# Designing a minibinder against a Eubacteriales N-acetyltransferase domain

An arginine sits in a loop just past the end of a strand in the target, an N-acetyltransferase domain-containing protein from Eubacteriales. It stands out at a site made mostly of strands and loops, which a helical minibinder of 81 residues is modelled to cover. Every binding outcome here comes from a computed assessment of the interface, and the structures too are predicted rather than measured.

Target sequence: MELVKLTHENLDREHICCAISNNKDIQVIFFAVDNDRIVGIIDFRHTLNDFLKDLGHCGYSVRPSERRKGFATEMLRQLLEIAKKTGMNELHLSVERKNEPAVKTIIRNGGVYERSFEIDGEQADIYRIALSE

Starting binder: MDYFKELEAIAEKVKKIPDPKEAIIKIGEALLKQFASGFLRNGNLNTKKTIVLIMADILEALSKGEEIPNKKKIYKLLEKR

A model of the two together, with the target as the first chain:
């Protein structure tokens, strides 16, 4: 499996920014590709604004037919390598507390609890992953 | 209204692309365009990504001449926005 970057040269910039995020200047989108098939999507935001602080630096989804095969863990691992190359010292991830598979993915990649918040009556947590050293 | 006709047109174009890497990029462009087409414009980002990936399953089935899986499930998700 490898992450394939979707560039604005290949995509209508307006459609992408509106669909994934309302901030078109700070988001990079990757497809996760395995055996010439799209198995997932992950977005990366190097900088957090007030809108993004509770969403974290990335969000991912695994193709429903490809779940429970370790792709989420591997997608995050490869994104952390990309984030390190940008000079980031830590990466923040948002997760609903009840989403046990997503919490496991974060912990397997070295996530440490930072803070909690509430959205629509549900508890959500921010984890951080150290990228330096 | 006819989301599956648009997906069928994309599938026909993808069948004609011999380079697998170019085909993946074309699929990705088409899926993100569907994501932004207004019926996905509002809503939860994780739900939007999941819908895009379900559309990838549909495009793959159409490009192979197979039945479209879970039509009702995709319409149900689109209604939630």
């Amino acid at each position: 499996m490898e992450l394939v970057k979707l560039t604005h040269e290949n995509l209508d910039r307006e459609h992408i920014c509106c669909a994934i995020s309302n901030n078109k200047d700070i988001q990079v989108i990757f497809f996760a590709v395995d055996n010439d098939r799209i198995v997932g999507i992950i977005d990366f935001r190097h900088t957090l604004n007030d809108f993004l602080k509770d969403l974290g630096h990335c969000g991912y989804s695994v193709r429903p037919s490809e779940r429970r095969k370790g792709f989420a863990t591997e997608m995050l691992r490869q994104l952390l390598e990309i984030a390190k190359k940008t000079g980031m010292n830590e990466l923040h991830l948002s997760v609903e507390r009840k989403n046990e598979p997503a919490v496991k993915t974060i912990i397997r990649n070295g996530g440490v609890y930072e803070r909690s918040f509430e959205i629509d009556g549900e508890q959500a947590d921010i984890y951080r992953i150290a990228l330096s050293e | 209204m006819d989301y599956f006709k648009e997906l069928e047109a994309i599938a026909e174009k993808v069948k004609k692309i011999p380079d697998p890497k170019e085909a993946i990029i074309k699929i990705g462009e088409a899926l993100l365009k569907q994501f932004a087409s207004g019926f996905l414009r509002n809503g939860n980002l994780n739900t939007k990504k999941t819908i895009v990936l379900i559309m990838a399953d549909i495009l793959e089935a159409l490009s192979k001449g197979e039945e479209i899986p879970n039509k009702k499930k995709i319409y149900k998700l689109l209604e939630k926005r």

That arginine is the target's Arg63. In the starting model, the binder's third helix runs past it and along the neighbouring strands, while the second helix lies near the target's Val33, Asp36 and Ile38. All edits are in the binder, and each mutant is made from and compared with the best design so far.

## E60K

What happens when Glu60, in the third helix, becomes lysine?

Prediction: The modelled interaction gets much weaker. Binder Glu60 forms salt bridges with the target's Arg37 and Arg63, whereas the lysine mutant cannot be placed on the target with confidence. Swapping a negative charge for a positive one beside two arginines probably turns attraction into repulsion. The starting design stays.

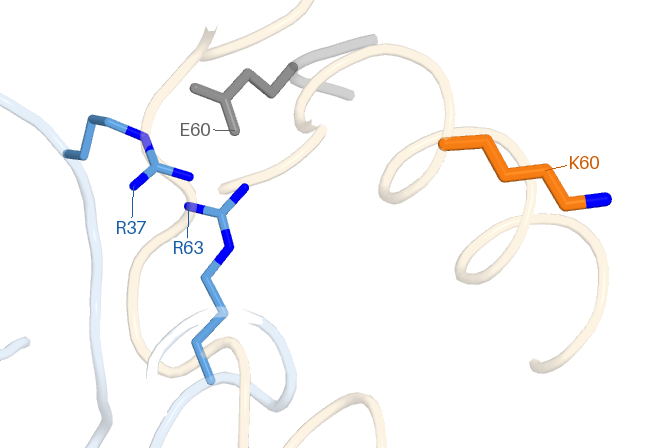
E60K, laid onto the earlier design's pose near Arg37 and Arg63, with the old side chain gray, the new one orange and target residues blue. Here and below, any dashes link polar atoms that lie close in one sampled model; some don't hold up in repeat predictions, and the text doesn't count them.

## K49M

How does methionine compare with lysine at position 49 of the third helix?

Prediction: The mutant is predicted to bind more tightly. Binder Lys49 has a salt bridge to the target's Asp43 and a hydrogen bond to the backbone of Gly59, but it also sits near the positive Arg45. Methionine gives up those bonds and lies against the target's Ile41, Asp43, Gly59, Tyr60 and Ser61. A flexible, uncharged side chain seems to suit this strand surface better.

The binder also repositions. Its Thr50 gains a hydrogen bond to target Ser61 and its Val52 meets target Ile41, while contacts with the target's His15, Ile20 and Ile38 are lost. K49M is carried forward.

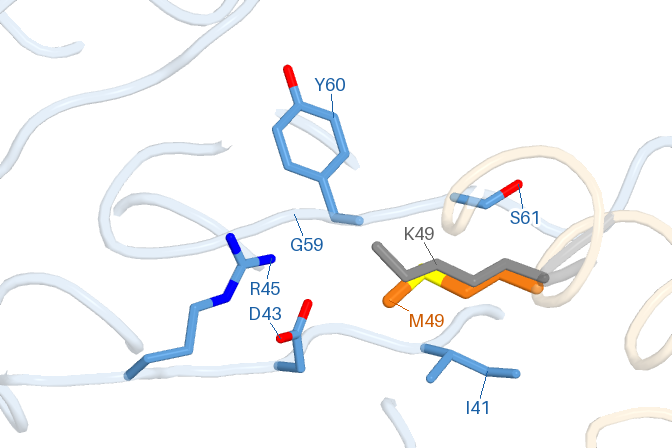
K49M beside the target's Ile41, Asp43, Arg45, Gly59, Tyr60 and Ser61.

## L45V/L53Y

What follows when two leucines of the third helix become valine and tyrosine?

Prediction: Predicted binding is reduced. Binder residue 45 only grazes the target in either form. Binder Leu53 rests on the target's Gly40, Ile41, Ser61, Val62 and Arg63, and tyrosine keeps these partners, adds Pro64 and hydrogen-bonds to Ile41 and Ser61. However, the binder moves, and its Met49 loses the target's Asp43, Gly59 and Tyr60. The larger ring may gain its contacts at a neighbour's expense, though the two edits cannot be separated. Neither is kept.

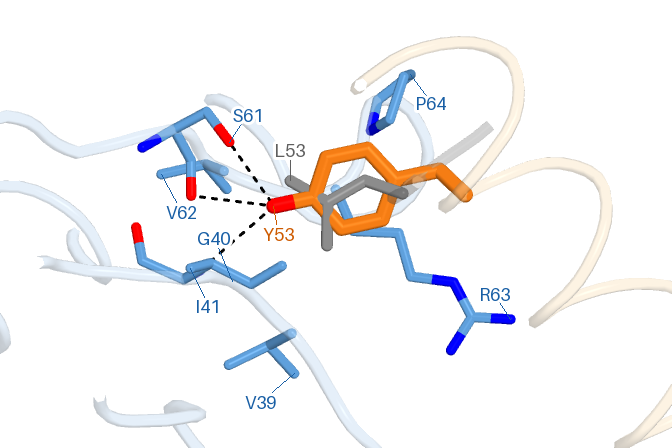
L53Y among the target's Gly40, Ile41, Ser61, Val62, Arg63 and Pro64.

## N46V

What does valine do in place of Asn46, early in the third helix?

Prediction: Predicted affinity rises. Both side chains merely brush the target's Tyr60 and Ser61, so the direct contacts do not explain the gain. Elsewhere, binder Met49 picks up target Ile42, and binder Ile24 loses target Val33. Valine may help by subtly changing how the helix sits. N46V joins K49M in the best design so far.

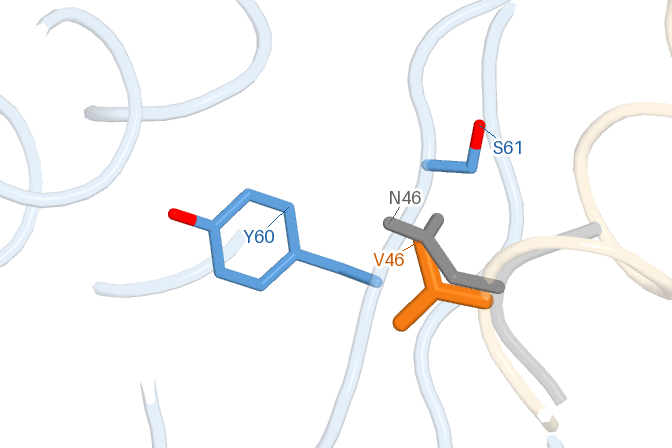
N46V near the target's Tyr60 and Ser61.

## P20E

How does the binder fare with glutamate replacing Pro20, in the second helix?

Prediction: This edit is predicted to impair binding. Binder Pro20 has no consistent target partner at this stage, while glutamate forms a salt bridge with target Arg63. Meanwhile binder Leu40 loses target Gln27. The new bridge may add little because the binder's Asp57 and Glu60 already serve that arginine, and proline may help shape the start of its helix. Proline stays.

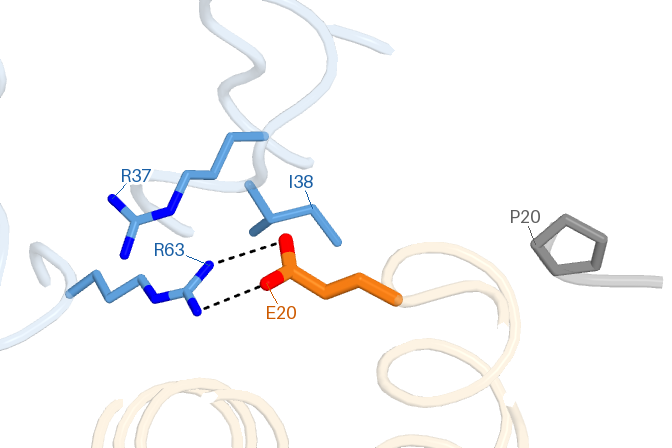
P20E, with the old binder laid onto the new pose, near the target's Arg37, Ile38 and Arg63.

## E29M/A56L

What is the effect of methionine at 29, in the second helix, together with leucine at 56, in the third?

Prediction: The modelled interaction gets much stronger. Binder Glu29 hardly reaches the target's Phe31, whereas methionine settles against Leu6, Asn10 and Phe31. Binder Leu56 keeps alanine's backbone hydrogen bond to target Arg63 and adds contact with Ile38. The binder's Pro20 and Ile25 also gain contacts, with the target's Asp36 and Phe31 respectively.

Both edits bring nonpolar side chains to nonpolar target residues, a plausible source of the gain, but neither can be credited alone. Both are carried forward.

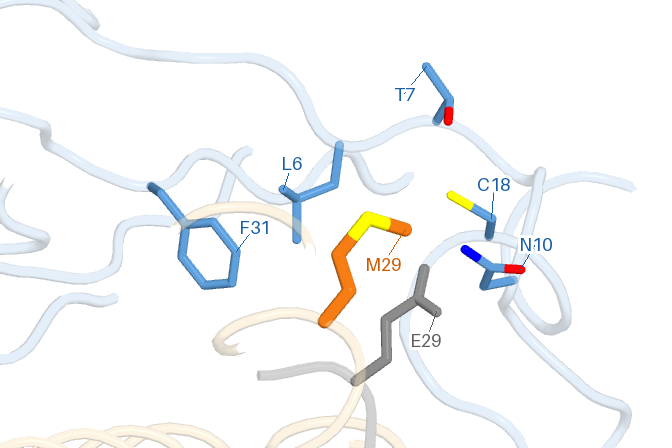
E29M beside the target's Leu6, Asn10 and Phe31.

## V46T

Does it matter if Val46 becomes threonine?

Prediction: Predicted binding is essentially unchanged. In the current model binder Val46 lies against target Gly59, while threonine skims Tyr60 and Ser61, and binder Lys33 gains contact with target His15. Valine and threonine have similar branched shapes, so shape may matter more here than polarity. Valine is retained.

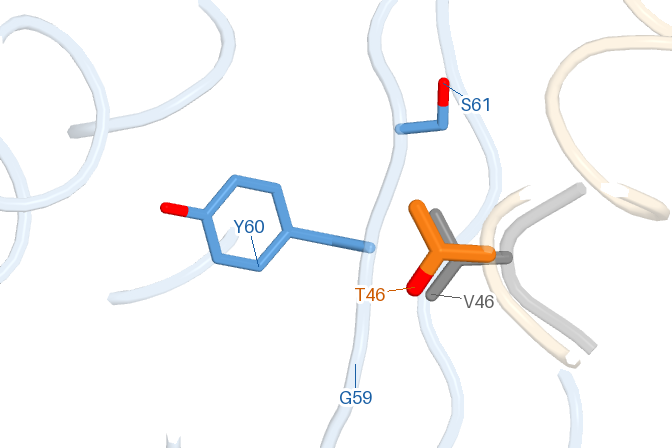
V46T near the target's Gly59, Tyr60 and Ser61.

## L32E/K73E

What happens with glutamates at 32, in the second helix, and 73, in the fourth?

Prediction: Predicted affinity falls sharply. Binder Leu32 lies against the target's Phe31, and glutamate instead touches and hydrogen-bonds to His15. Binder Glu73 removes the like-charge pairing of Lys73 with target Arg67 but finds no lasting partner.

The binder shifts, gaining contacts with the target's Pro64 and Ser65. Its Lys21 loses a salt bridge to target Glu2, however, and its Ile25 leaves target Val4 and Phe31. Loosening the second helix from this nonpolar patch is a likely cost, though neither edit is tested alone. Both are dropped.

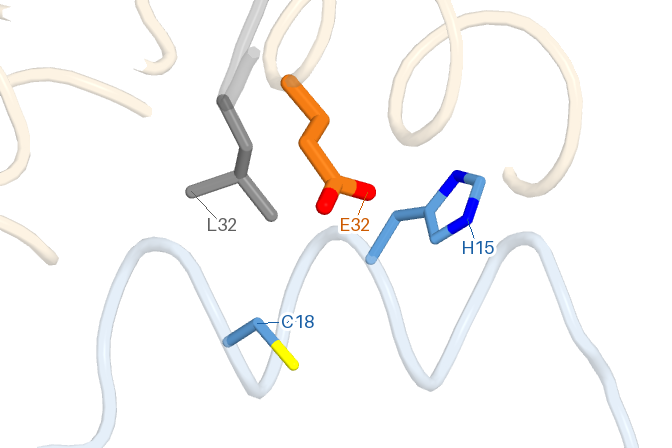
L32E, with the old binder laid onto the new pose, near the target's His15 and Cys18.

## G43M

What does methionine do at Gly43, in the loop before the third helix?

Prediction: The mutant is predicted to bind far more weakly. Neither residue keeps any contact with the target, so the contacts offer no explanation. Glycine can adopt backbone angles that other residues tolerate poorly, and the loop may need that freedom. Glycine stays.

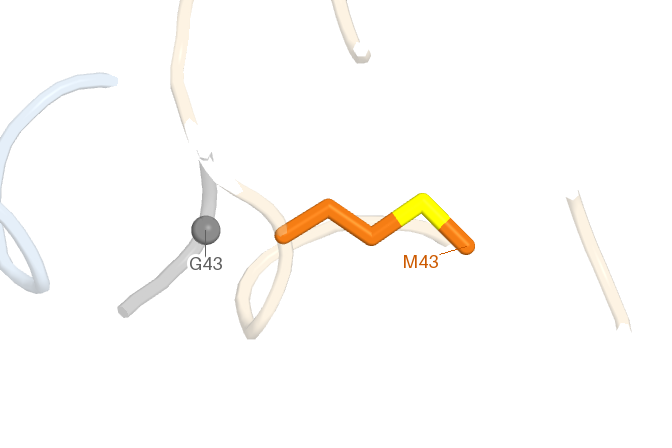
G43M, with no target residue close enough to be drawn.

## L56R/N70L

How do arginine at 56 and leucine at loop position 70 affect the design?

Prediction: Predicted binding is greatly reduced, and the mutant has no reliable modelled position on the target. Before the edits, binder Leu56 contacts the target's Ile38 and hydrogen-bonds through its backbone to Arg63, while binder Asn70 only brushes Pro64. A positive charge between a nonpolar side chain and another arginine looks a poor match, but N70L may contribute too. Neither edit is kept.

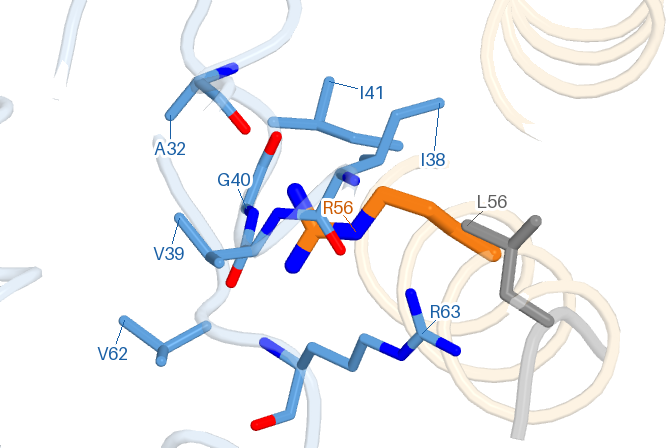
L56R, laid onto the earlier design's pose, near the target's Ile38, Gly40, Ile41 and Arg63.

## A36E/E60A

What if loop residue Ala36 becomes glutamate while Glu60 becomes alanine?

Prediction: The pair is predicted to impair binding severely. Binder Ala36 has no regular partner, whereas glutamate touches the target's Asp12 and Ile16. It hydrogen-bonds to the backbone of Asp12 but also sits near that residue's negative charge. Binder Ala60 loses the salt bridges to target Arg37 and Arg63. That loss fits the E60K result, although repulsion at 36 may share the blame. The best design so far stands.

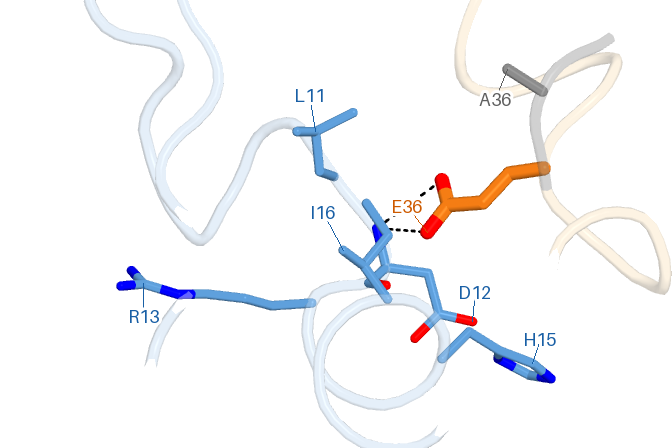
A36E beside the target's Asp12, His15 and Ile16.

## L53A/E60S

What comes of shortening both Leu53 and Glu60, to alanine and serine?

Prediction: The modelled interaction gets weaker. Binder Ala53 scarcely reaches the strand surface that leucine covers, and binder Ser60 makes neither arginine salt bridge. The binder's Leu56 and Asp57 gain contacts with target Arg63 and Ser65, but its Pro20, Ile25 and Met49 each lose a partner. Both the lost packing and the lost charge could be responsible. The edits are discarded.

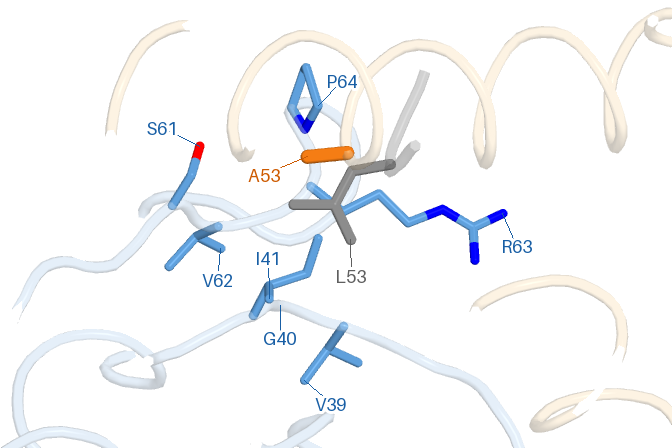
L53A among the target's Gly40, Ile41, Ser61, Val62, Arg63 and Pro64.

## T47D

How does aspartate compare with Thr47, in the third helix?

Prediction: Predicted affinity holds about level. Neither side chain engages the target consistently, which probably explains why the added charge is tolerated. Threonine remains.

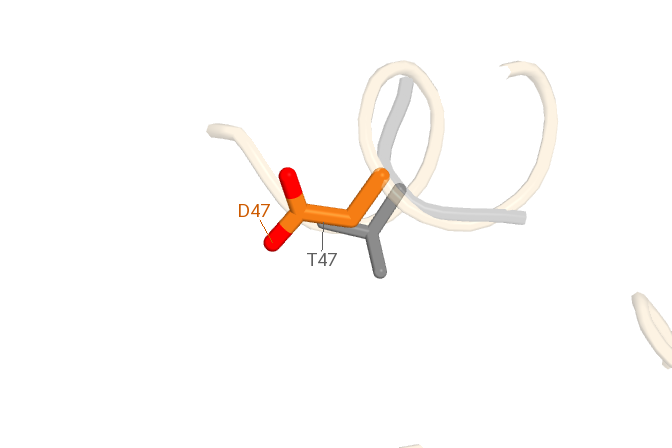
T47D, with no target residue near enough to be drawn.

## G38A

What happens when Gly38, in the loop after the second helix, becomes alanine?

Prediction: The mutant is predicted to bind more weakly. Neither residue has a stable target contact, but binder Leu32 loses its hold on target Phe31. The added methyl group may alter the loop and, through it, the end of the helix. Glycine is kept.

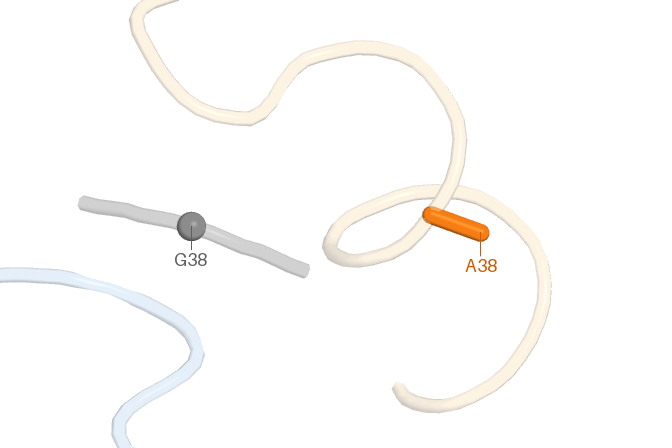
G38A, with the old binder laid onto the new pose and no target residue close enough to be drawn.

## I25A/F39H

What is the result of alanine at 25, in the second helix, with histidine at loop position 39?

Prediction: Predicted affinity drops steeply. Binder Ile25 rests on the target's Val4 and Phe31, while alanine only grazes Phe31. Binder Phe39 has no persistent partner, and histidine just skims the target's Cys18 and Asn22. Binder Met29 also loses target Phe31, and binder Pro20 loses target Asp36. Thinner coverage of the nonpolar patch is a reasonable explanation, though a part for F39H cannot be excluded. Neither edit is adopted.

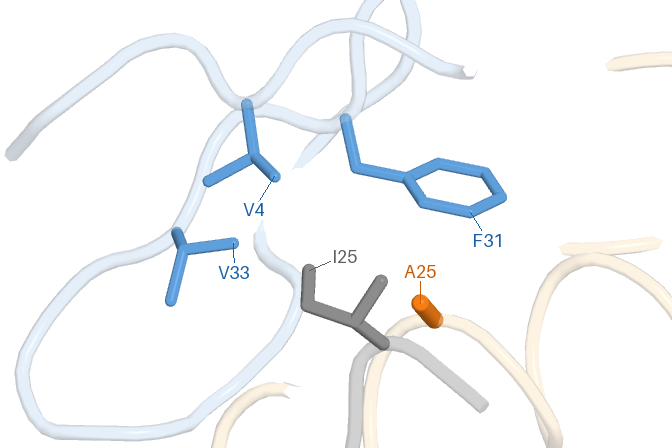
I25A near the target's Val4, Phe31 and Val33.

## F39Y

What does tyrosine do in place of Phe39?

Prediction: The modelled interaction stays about as strong. Binder Tyr39 makes only a glancing contact with target Cys17, where phenylalanine has no regular partner. The ring is preserved, and the hydroxyl group appears to add little. Phenylalanine stays.

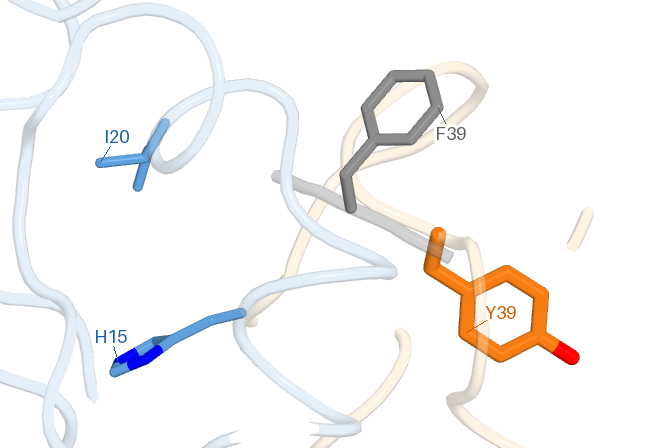
F39Y near the target's His15 and Ile20.

## N44S

How does serine fare in place of Asn44, just before the third helix?

Prediction: Predicted binding shows no real change. Neither residue holds a target contact, although binder Gly38 gains a backbone-to-backbone hydrogen bond with target His15. One small polar residue seems to serve as well as the other. The edit is not carried forward.

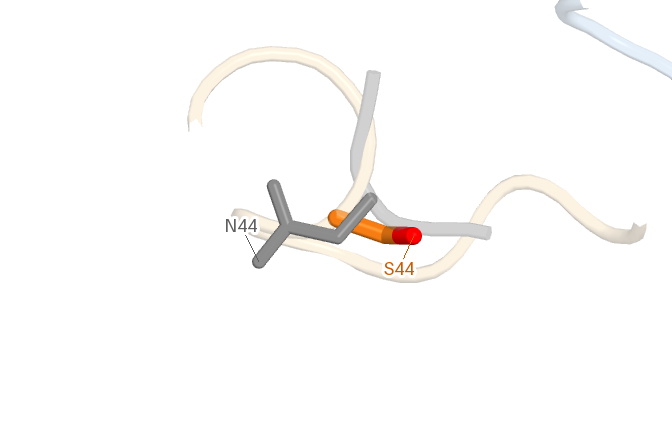
N44S, with no target residue close enough to be drawn.

## The resulting design

The best design overall carries E29M/N46V/K49M/A56L. It is predicted to bind far more tightly than the starting design, and its interface is modelled with confidence.

Final binder: MDYFKELEAIAEKVKKIPDPKEAIIKIGMALLKQFASGFLRNGNLVTKMTIVLIMLDILEALSKGEEIPNKKKIYKLLEKR

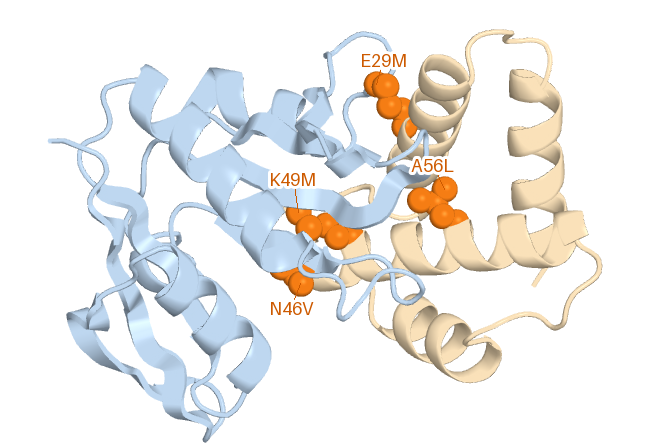
The whole final complex, with the target pale blue, the binder pale orange and the side chains that differ from the start shown as orange spheres.

## What this target wants from a binder

The predictions favor a third helix that combines nonpolar packing with negative charge. On the binder, methionine at 49 and leucines at 53 and 56 cover the target's strands around Ile38, Ile41 and Gly59 to Val62, with valine or threonine at 46. Binder Thr50 hydrogen-bonds to target Ser61, Asp57 pairs with target Arg63, and Glu60 bridges target Arg37 and Arg63.

On the second helix, the predictions favor sizeable nonpolar side chains at 25, 29 and 32, gathered around the target's Phe31 and reaching Val4 and Leu6. Support for these, and for positions 53 and 56, comes from paired edits and is less direct. Binder Pro20, Gly38 and Gly43 are best preserved, while 39, 44 and 47 tolerate the single edits tried.

The predictions argue against positive charge facing the target's two arginines, and against small or charged residues on its nonpolar patches. They also caution against adding a hydrogen bond or salt bridge at the cost of existing packing.